The binder covers a surface formed mainly by two helices of its target, a LAGLIDADG homing endonuclease domain-containing protein from a Candidatus Acetothermia bacterium. The patch has a nonpolar floor, with acidic side chains and arginines around its rim. Every structure and outcome here is a computational prediction, not an experimental measurement.

Target sequence: MNGRFSRPGAAAPPDATVIWVETQDEALHFIDGVLMATDGLANVRRKYRVEKGRKLYKLYVSPQGVEDVLALLSRAARYVPIGEIRVEG

Starting binder, 73 residues: NIMLKILKPMMRILYAPFRILFRIKKRLKKAGKKSVEKIIKIVDKLIDEVMKYLYKVYKEYKKEKKEEKKKAQ

Computed backbone of the complex, before any changes:
Amino acid sequence: MNGRFSRPGAAAPPDATVIWVETQDEALHFIDGVLMATDGLANVRRKYRVEKGRKLYKLYVSPQGVEDVLALLSRAARYVPIGEIRVEG
Amino acid sequence: NIMLKILKPMMRILYAPFRILFRIKKRLKKAGKKSVEKIIKIVDKLIDEVMKYLYKVYKEYKKEKKEEKKKAQ
């Protein structure tokens, strides 16, 4: 199955873990590039939620890759602004 | 988005060292042996250096795109 990341309106994968990442549009582009290298470990959505003036962007992450994605986000935070990271479910 | 449509195939090549190092780290962690902990630390350092390099490349790319837009105005 090809990770068709650019396809809009794709339904959430049935077993994906949702991670919300507090960041900004510019930082999201860098994060997306890093996650592209993981070859389907995570899918970055441009849809965001606003909480107390903060933007949280949605990631769909394979359940087996959550630890790896969190580690990648922690490393990326050294270069781009990343605030709260929330794992649902 | 330009990264998703135009640069995605080219970025796979640029990110290959990162992907390889990340996979090596996962396999070493699965082994779970004390003797490989030092190697995992070295791999983590290499992952950090690759990410630093990718960030530098990303910054230069954005700078060039901003200047191209300004020039086109």

The binder lays two helices across this patch. From helix 1, Y15, F18 and F22 together cover target G33, V34, A37 and L72, while nearby lysines and arginines pair with target D39, E67 and D68. From helix 2, M51, Y55 and Y58 gather around target F30, and the binder's D44 and D48 meet target R75. Each step modifies the incumbent, the best design so far.

Step 1 combines K26R in helix 1 with M51R in helix 2, and the variant is predicted to bind worse. Binder K26 normally pairs with target D68, while M51 nestles among target F30, V34, R75, A76 and Y79. The variant has no reliable pose, but a positive charge in that largely nonpolar site, beside a target arginine, seems the likelier problem.

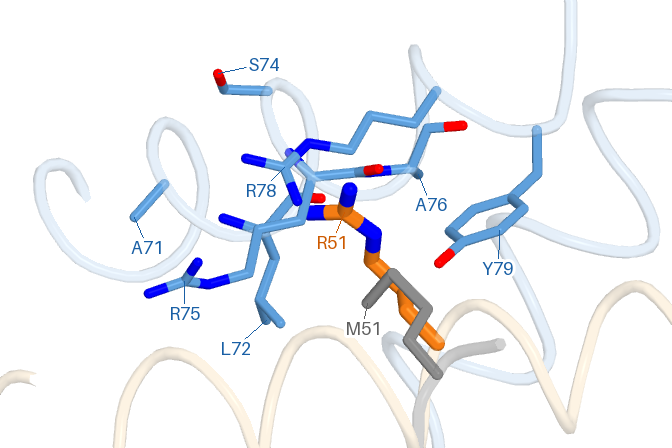
M51R laid onto the earlier design's pose, with the old side chain gray, the new one orange and target residues, including L72, R75, A76 and Y79, blue. Dashes in these pictures mark polar contacts in a single prediction; a bond that most other predictions lack is treated as absent in the text.

In step 2, K29R leaves predicted binding essentially unchanged. Either side chain reaches from helix 1 to form a salt bridge with target E67, so the charge probably matters more than the group carrying it. The incumbent keeps its lysine.

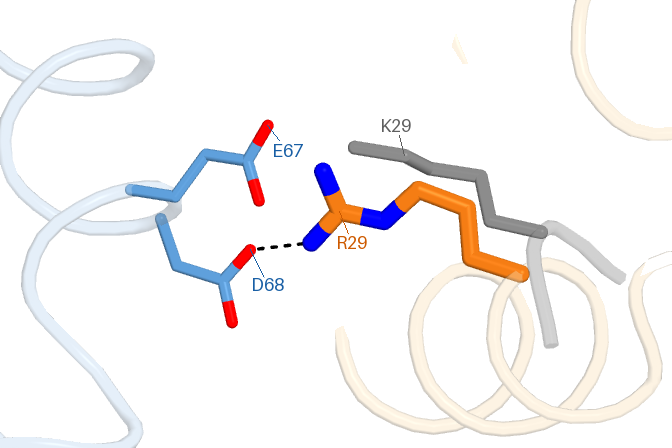
K29R beside target E67 and D68.

Step 3 makes L4D and M11I, early in helix 1, and the pair is predicted to be tolerated. Neither position holds a steady contact with the target before or after, which fits the lack of effect, although binder K8 slips off target M36. Neither replacement is kept.

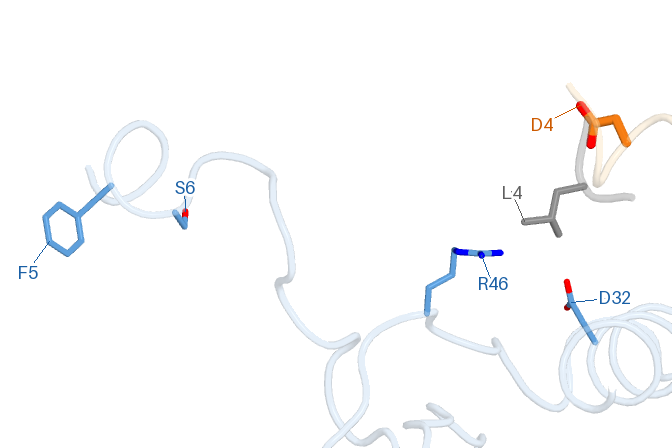
L4D with target F5, S6, D32 and R46.

With N1D and L4F, step 4 performs about the same in silico. Both positions start without a lasting target contact. Now the terminal aspartate grazes target R46 and the phenylalanine rests against target M36. These peripheral additions apparently count for little, and the starting design remains the incumbent.

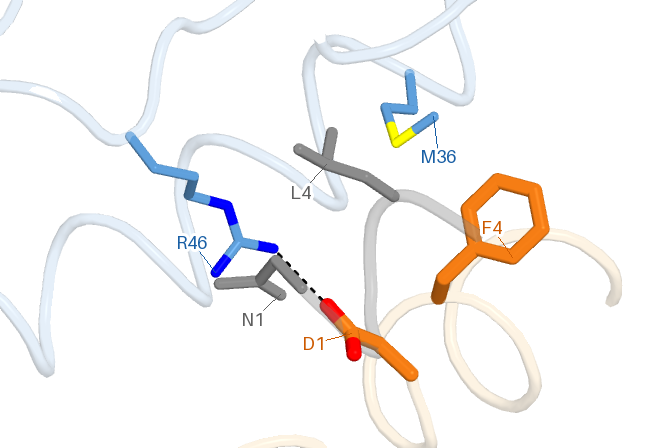
L4F and N1D near target M36 and R46, with the old binder laid onto the new pose.

Step 5 introduces Y15R and Y58H, and predicted binding is improved. On helix 1, the tyrosine spanning target G33, V34 and A37 gives way to an arginine lying against G33 alone. On helix 2, histidine gives up the tyrosine's hydrogen bond to the target E26 backbone, but keeps F30 and adds H29. Binder F22 also reaches target T38. More polar side chains may suit this edge of the patch, though the credit cannot be divided. Both enter the incumbent.

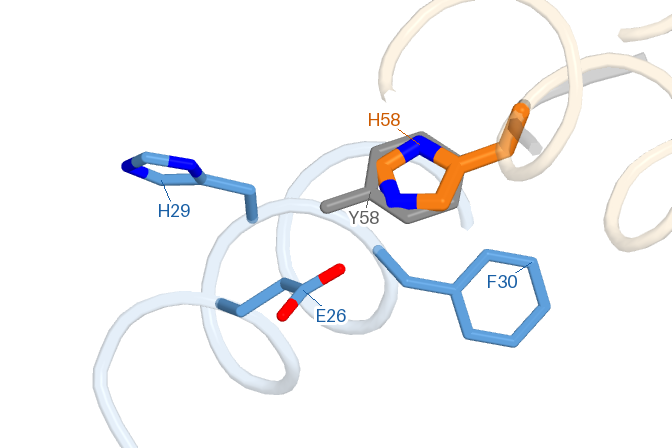
Y58H with target E26, H29 and F30.

Step 6, F18K with H58M, is computed to be strongly unfavorable. In the incumbent, F18 covers target V34, A37 and L72, and H58 leans on target H29 and F30. The variant cannot be placed with confidence. Burying a lysine on the nonpolar floor is a plausible cost, but losing the histidine may contribute.

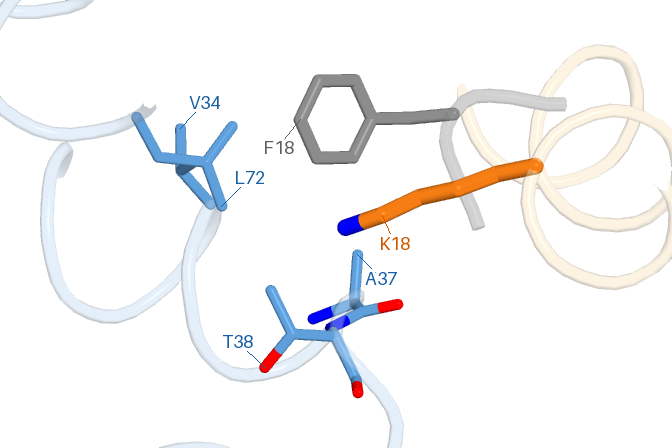
F18K laid onto the earlier design's pose, among target V34, A37, T38 and L72.

In step 7, the helix 1 pair F18W and K25Y underperforms in silico. Replacing binder K25 should relieve a repulsion from target R75, whereas tryptophan may be too bulky for the space F18 occupies against target V34, A37 and L72. Without a trustworthy pose for the variant, that reading is tentative.

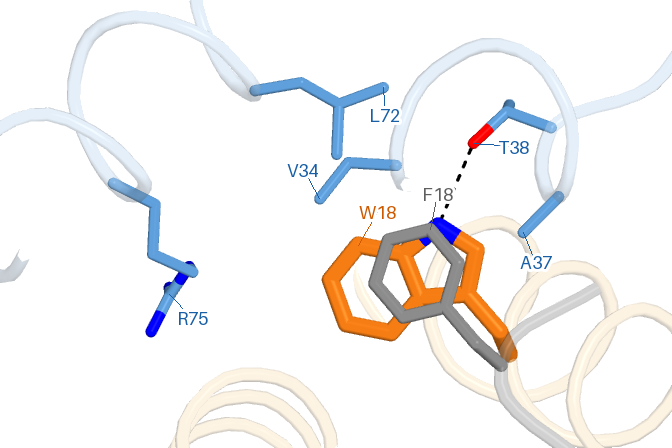
F18W with target V34, A37, T38, L72 and R75.

Step 8 brings K26H and K52Y, with predicted binding about unchanged. Binder K26, which by now only brushes target L41 and D68, becomes a histidine hydrogen-bonded to D68. On helix 2, Y52 lies against target Y79 as the lysine does, while binder Y55 loses its hydrogen bond to that residue's backbone. Gains and losses may cancel, and the incumbent stands.

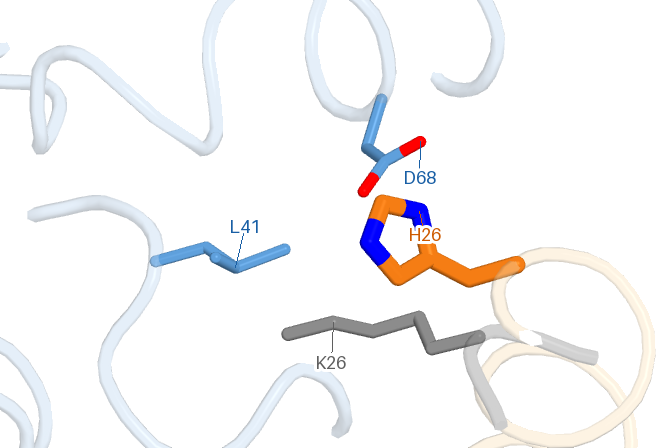
K26H beside target L41 and D68.

Step 9 makes the single replacement F18L, and the design is predicted to bind far better. Leucine keeps the phenylalanine's contacts with target V34 and A37 but lets go of L72. Around it, binder R15 gains a hydrogen bond to the target G33 backbone, binder R19 settles against target D39, and binder F22 trades target D68 for A37. A smaller, still hydrophobic side chain seems to let helix 1 seat more snugly, so that its neighbors engage. L18 is carried forward.

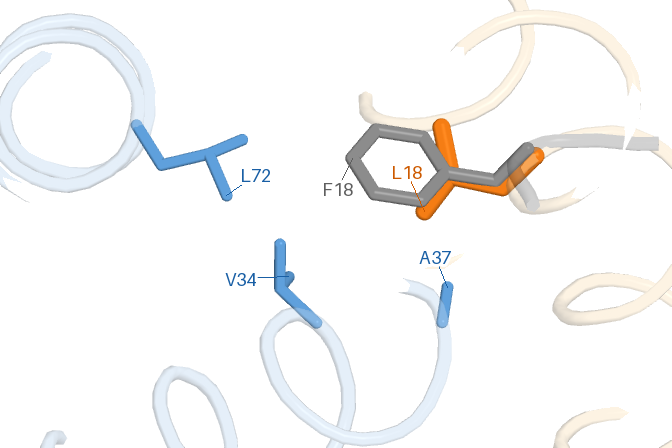
F18L with target V34, A37 and L72.

In step 10, D48G and M51L on helix 2 are predicted to be severely damaging. Glycine retains a backbone hydrogen bond to target Y79 but forfeits the aspartate's salt bridges to R75 and R78, and it may also loosen the helix. Leucine still meets target V34, R75 and Y79, but misses A76, which the longer methionine reaches. Either loss could be responsible.

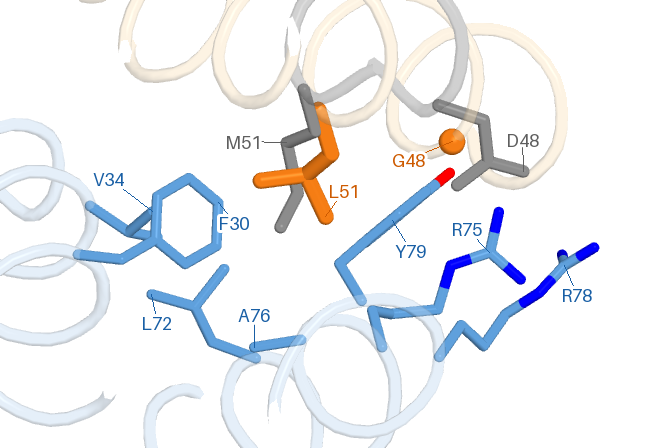
M51L and D48G with target V34, R75, A76, R78 and Y79.

Step 11 pairs R15M with L54W, and predicted binding is sharply reduced. Methionine touches target M36 and A37 but cannot make the arginine's hydrogen bond to the G33 backbone. Binder R19 also loses its hold on target D39 and the M36 backbone. On helix 2, tryptophan extends the leucine's contact with target F30 to G33. The added nonpolar contact appears a poor exchange for the polar network.

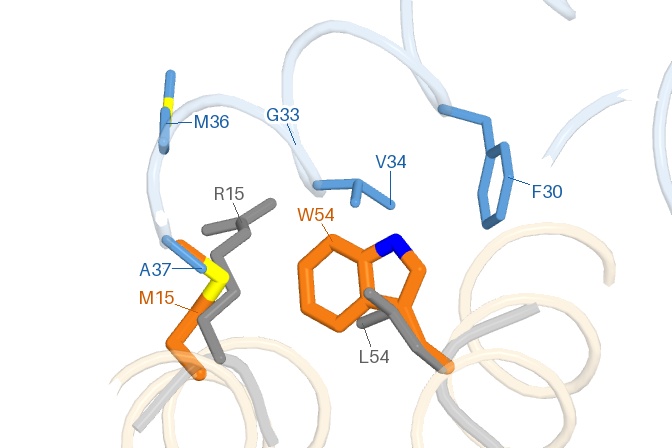
R15M and L54W with target F30, G33, V34, M36 and A37.

The step 12 variant, R15S with K62H, underperforms by a wide margin in silico. Serine still touches target M36 but does not reach G33, and binder R19 again loses its bonds to target M36 and D39. Toward the end of helix 2, histidine stays against target E26 without the lysine's hydrogen bond to H29. Both positions may need a long hydrogen-bond donor.

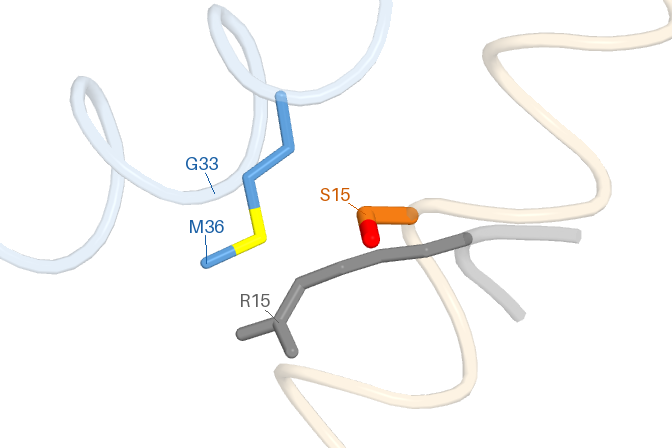
R15S beside target G33 and M36.

Step 13 tries L7Y and D44E, which are computed to be highly unfavorable. Binder position 7 has no persistent target contact either way, and glutamate preserves the aspartate's salt bridge from helix 2 to target R75. These local contacts do not explain the result. Farther off, binder R15 and R19 lose their hydrogen bonds to the target backbone, perhaps reflecting a shift in seating.

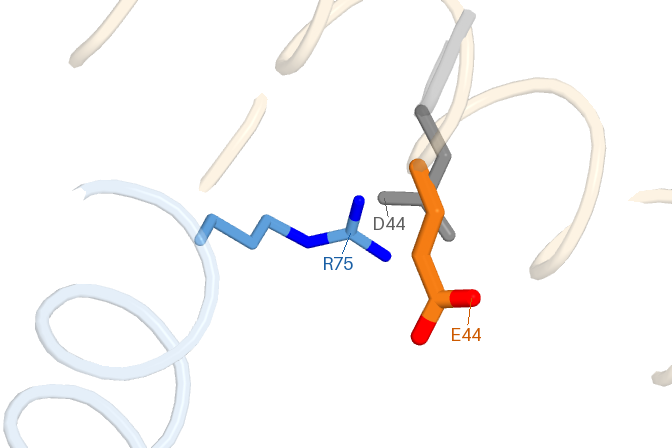
D44E beside target R75.

For step 14, L18P with D48Y is predicted to bind much worse. No dependable pose emerges, so chemistry is the only guide. Proline probably distorts helix 1 just where leucine meets target V34 and A37, and tyrosine removes the charge that pairs with target R75 and R78.

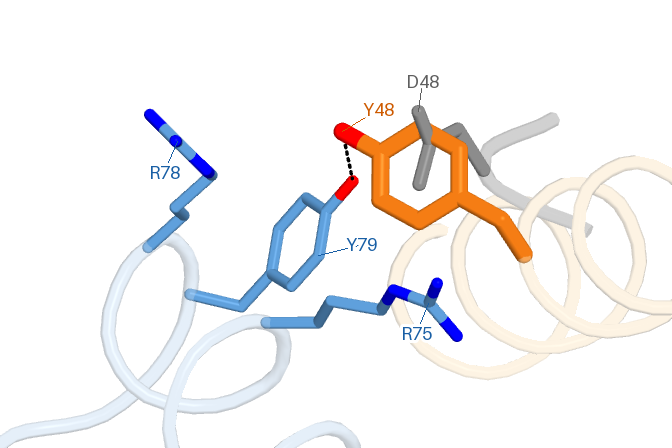
D48Y with target R75, R78 and Y79.

Step 15 puts D48W and Y55W into helix 2, and predicted binding is greatly reduced. The acid facing target R75 and R78 is gone again. A larger ring also replaces binder Y55, which fits among target F30, Y79 and V80 and hydrogen-bonds to the Y79 backbone. Lost charge pairing and crowding are both plausible, though the variant's placement is too uncertain to say.

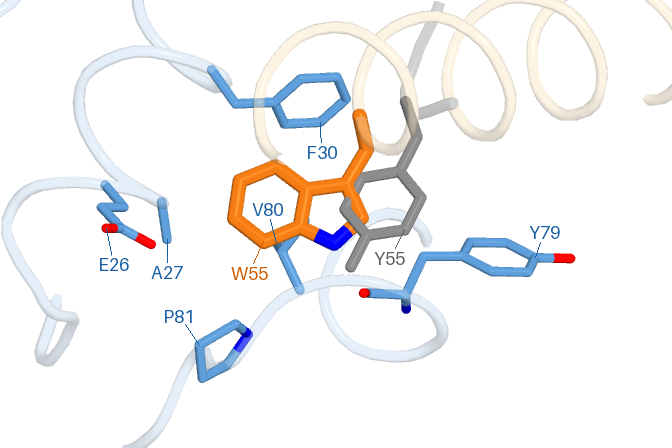
Y55W among target F30, Y79, V80 and P81.

In step 16, K52Y with K62R outperforms the incumbent in silico. Tyrosine takes over the lysine's contact with target Y79. Arginine keeps the hydrogen bond to target H29, lies against that residue and adds a salt bridge to E26. Binder K66 now pairs with E26 too, and binder M51 reaches target F30, although binder D48 loses its backbone hydrogen bond to target Y79. Since K52Y is part of a neutral pair in step 8, arginine may be the larger contributor, but neither is tested alone. Both join the incumbent.

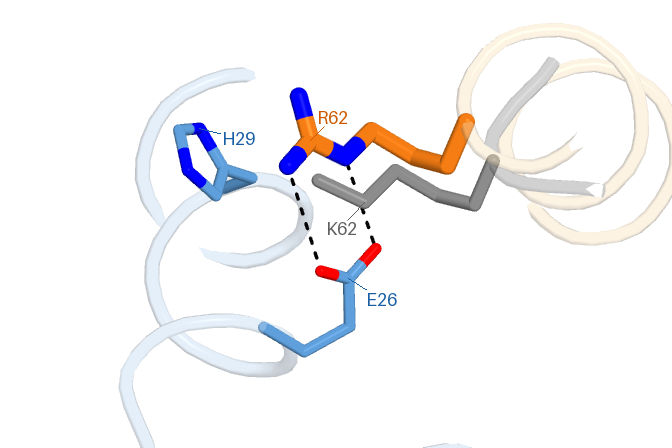
K62R beside target E26 and H29.

Step 17 combines M11R and R15I in helix 1 and is computed to be unfavorable. Position 11 makes no lasting target contact with either side chain. Isoleucine lies against target M36 and A37 but gives up the arginine's hydrogen bond to the G33 backbone. On helix 2, Y55 and R62 lose their hydrogen bonds to target Y79 and H29, respectively.

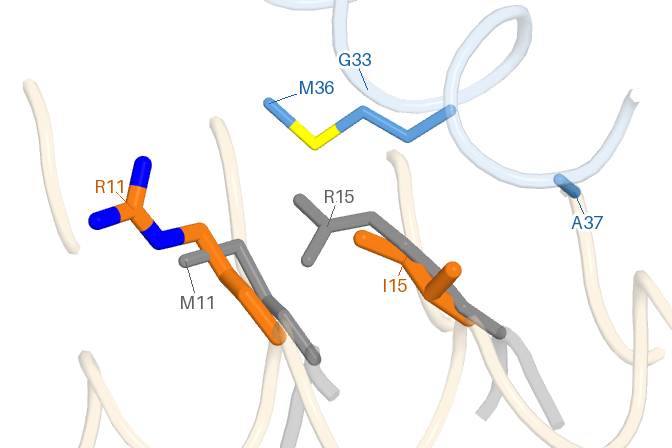
R15I and M11R with target G33, M36 and A37.

Step 18 makes R15I alone, and it is predicted to bind worse than the incumbent. Isoleucine again meets target M36 and A37, and the same hydrogen bonds to target G33, Y79 and H29 disappear. This replacement is thus enough to cause a loss. The likely reason is that glycine leaves the target backbone accessible to a long donor such as arginine, an opening that isoleucine cannot use.

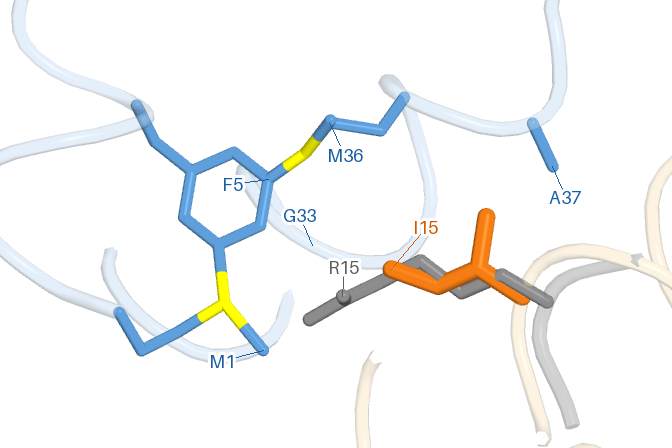
R15I with target M1, F5, G33, M36 and A37.

The best design overall is the one from step 16, carrying Y15R, F18L, K52Y, Y58H and K62R. It is predicted to bind far better than the start, and its interface is modelled with confidence.

Final binder: NIMLKILKPMMRILRAPLRILFRIKKRLKKAGKKSVEKIIKIVDKLIDEVMYYLYKVHKEYRKEKKEEKKKAQ

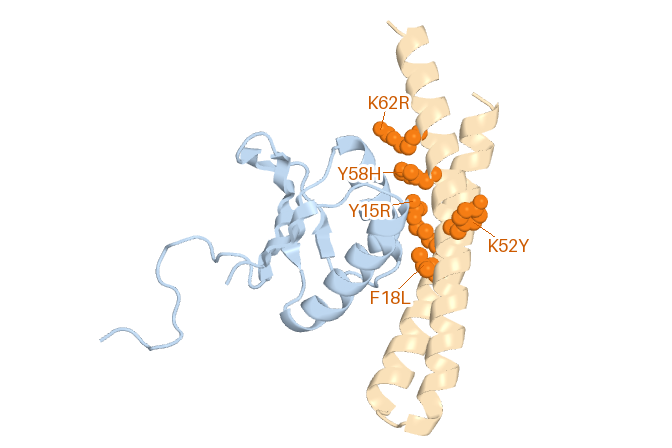
The whole final complex, with the target pale blue, the binder pale orange and side chains that differ from the start as orange spheres.

Against this target, the predictions favor a closely fitted nonpolar center bordered by polar contacts. On binder helix 1, they prefer leucine at 18, by target A37, to the larger phenylalanine, and arginine at 15, bonded to the target G33 backbone, to isoleucine. Single replacements support both preferences. Alongside, binder F22 covers target A37, T38 and L72, and binder R19 and R23 pair with target D39, though these positions are never varied.

On helix 2, where the evidence comes from paired replacements, the predictions favor aspartates at 44 and 48 facing the target's R75 and R78, a flexible methionine at 51, and tyrosine at 55 between target F30 and Y79. Binder Y52 against target Y79, H58 against target H29 and F30, and R62 reaching target E26 complete the surface.

The replacements to avoid are those in the disfavored variants: charge in the nonpolar center at 18 or 51, tryptophan at 18 or 55, proline within helix 1, loss of the acid at 48, and short or nonpolar side chains at 15. Swapping lysine for arginine at 29, or adding contacts at the binder's N-terminus, offers little predicted gain.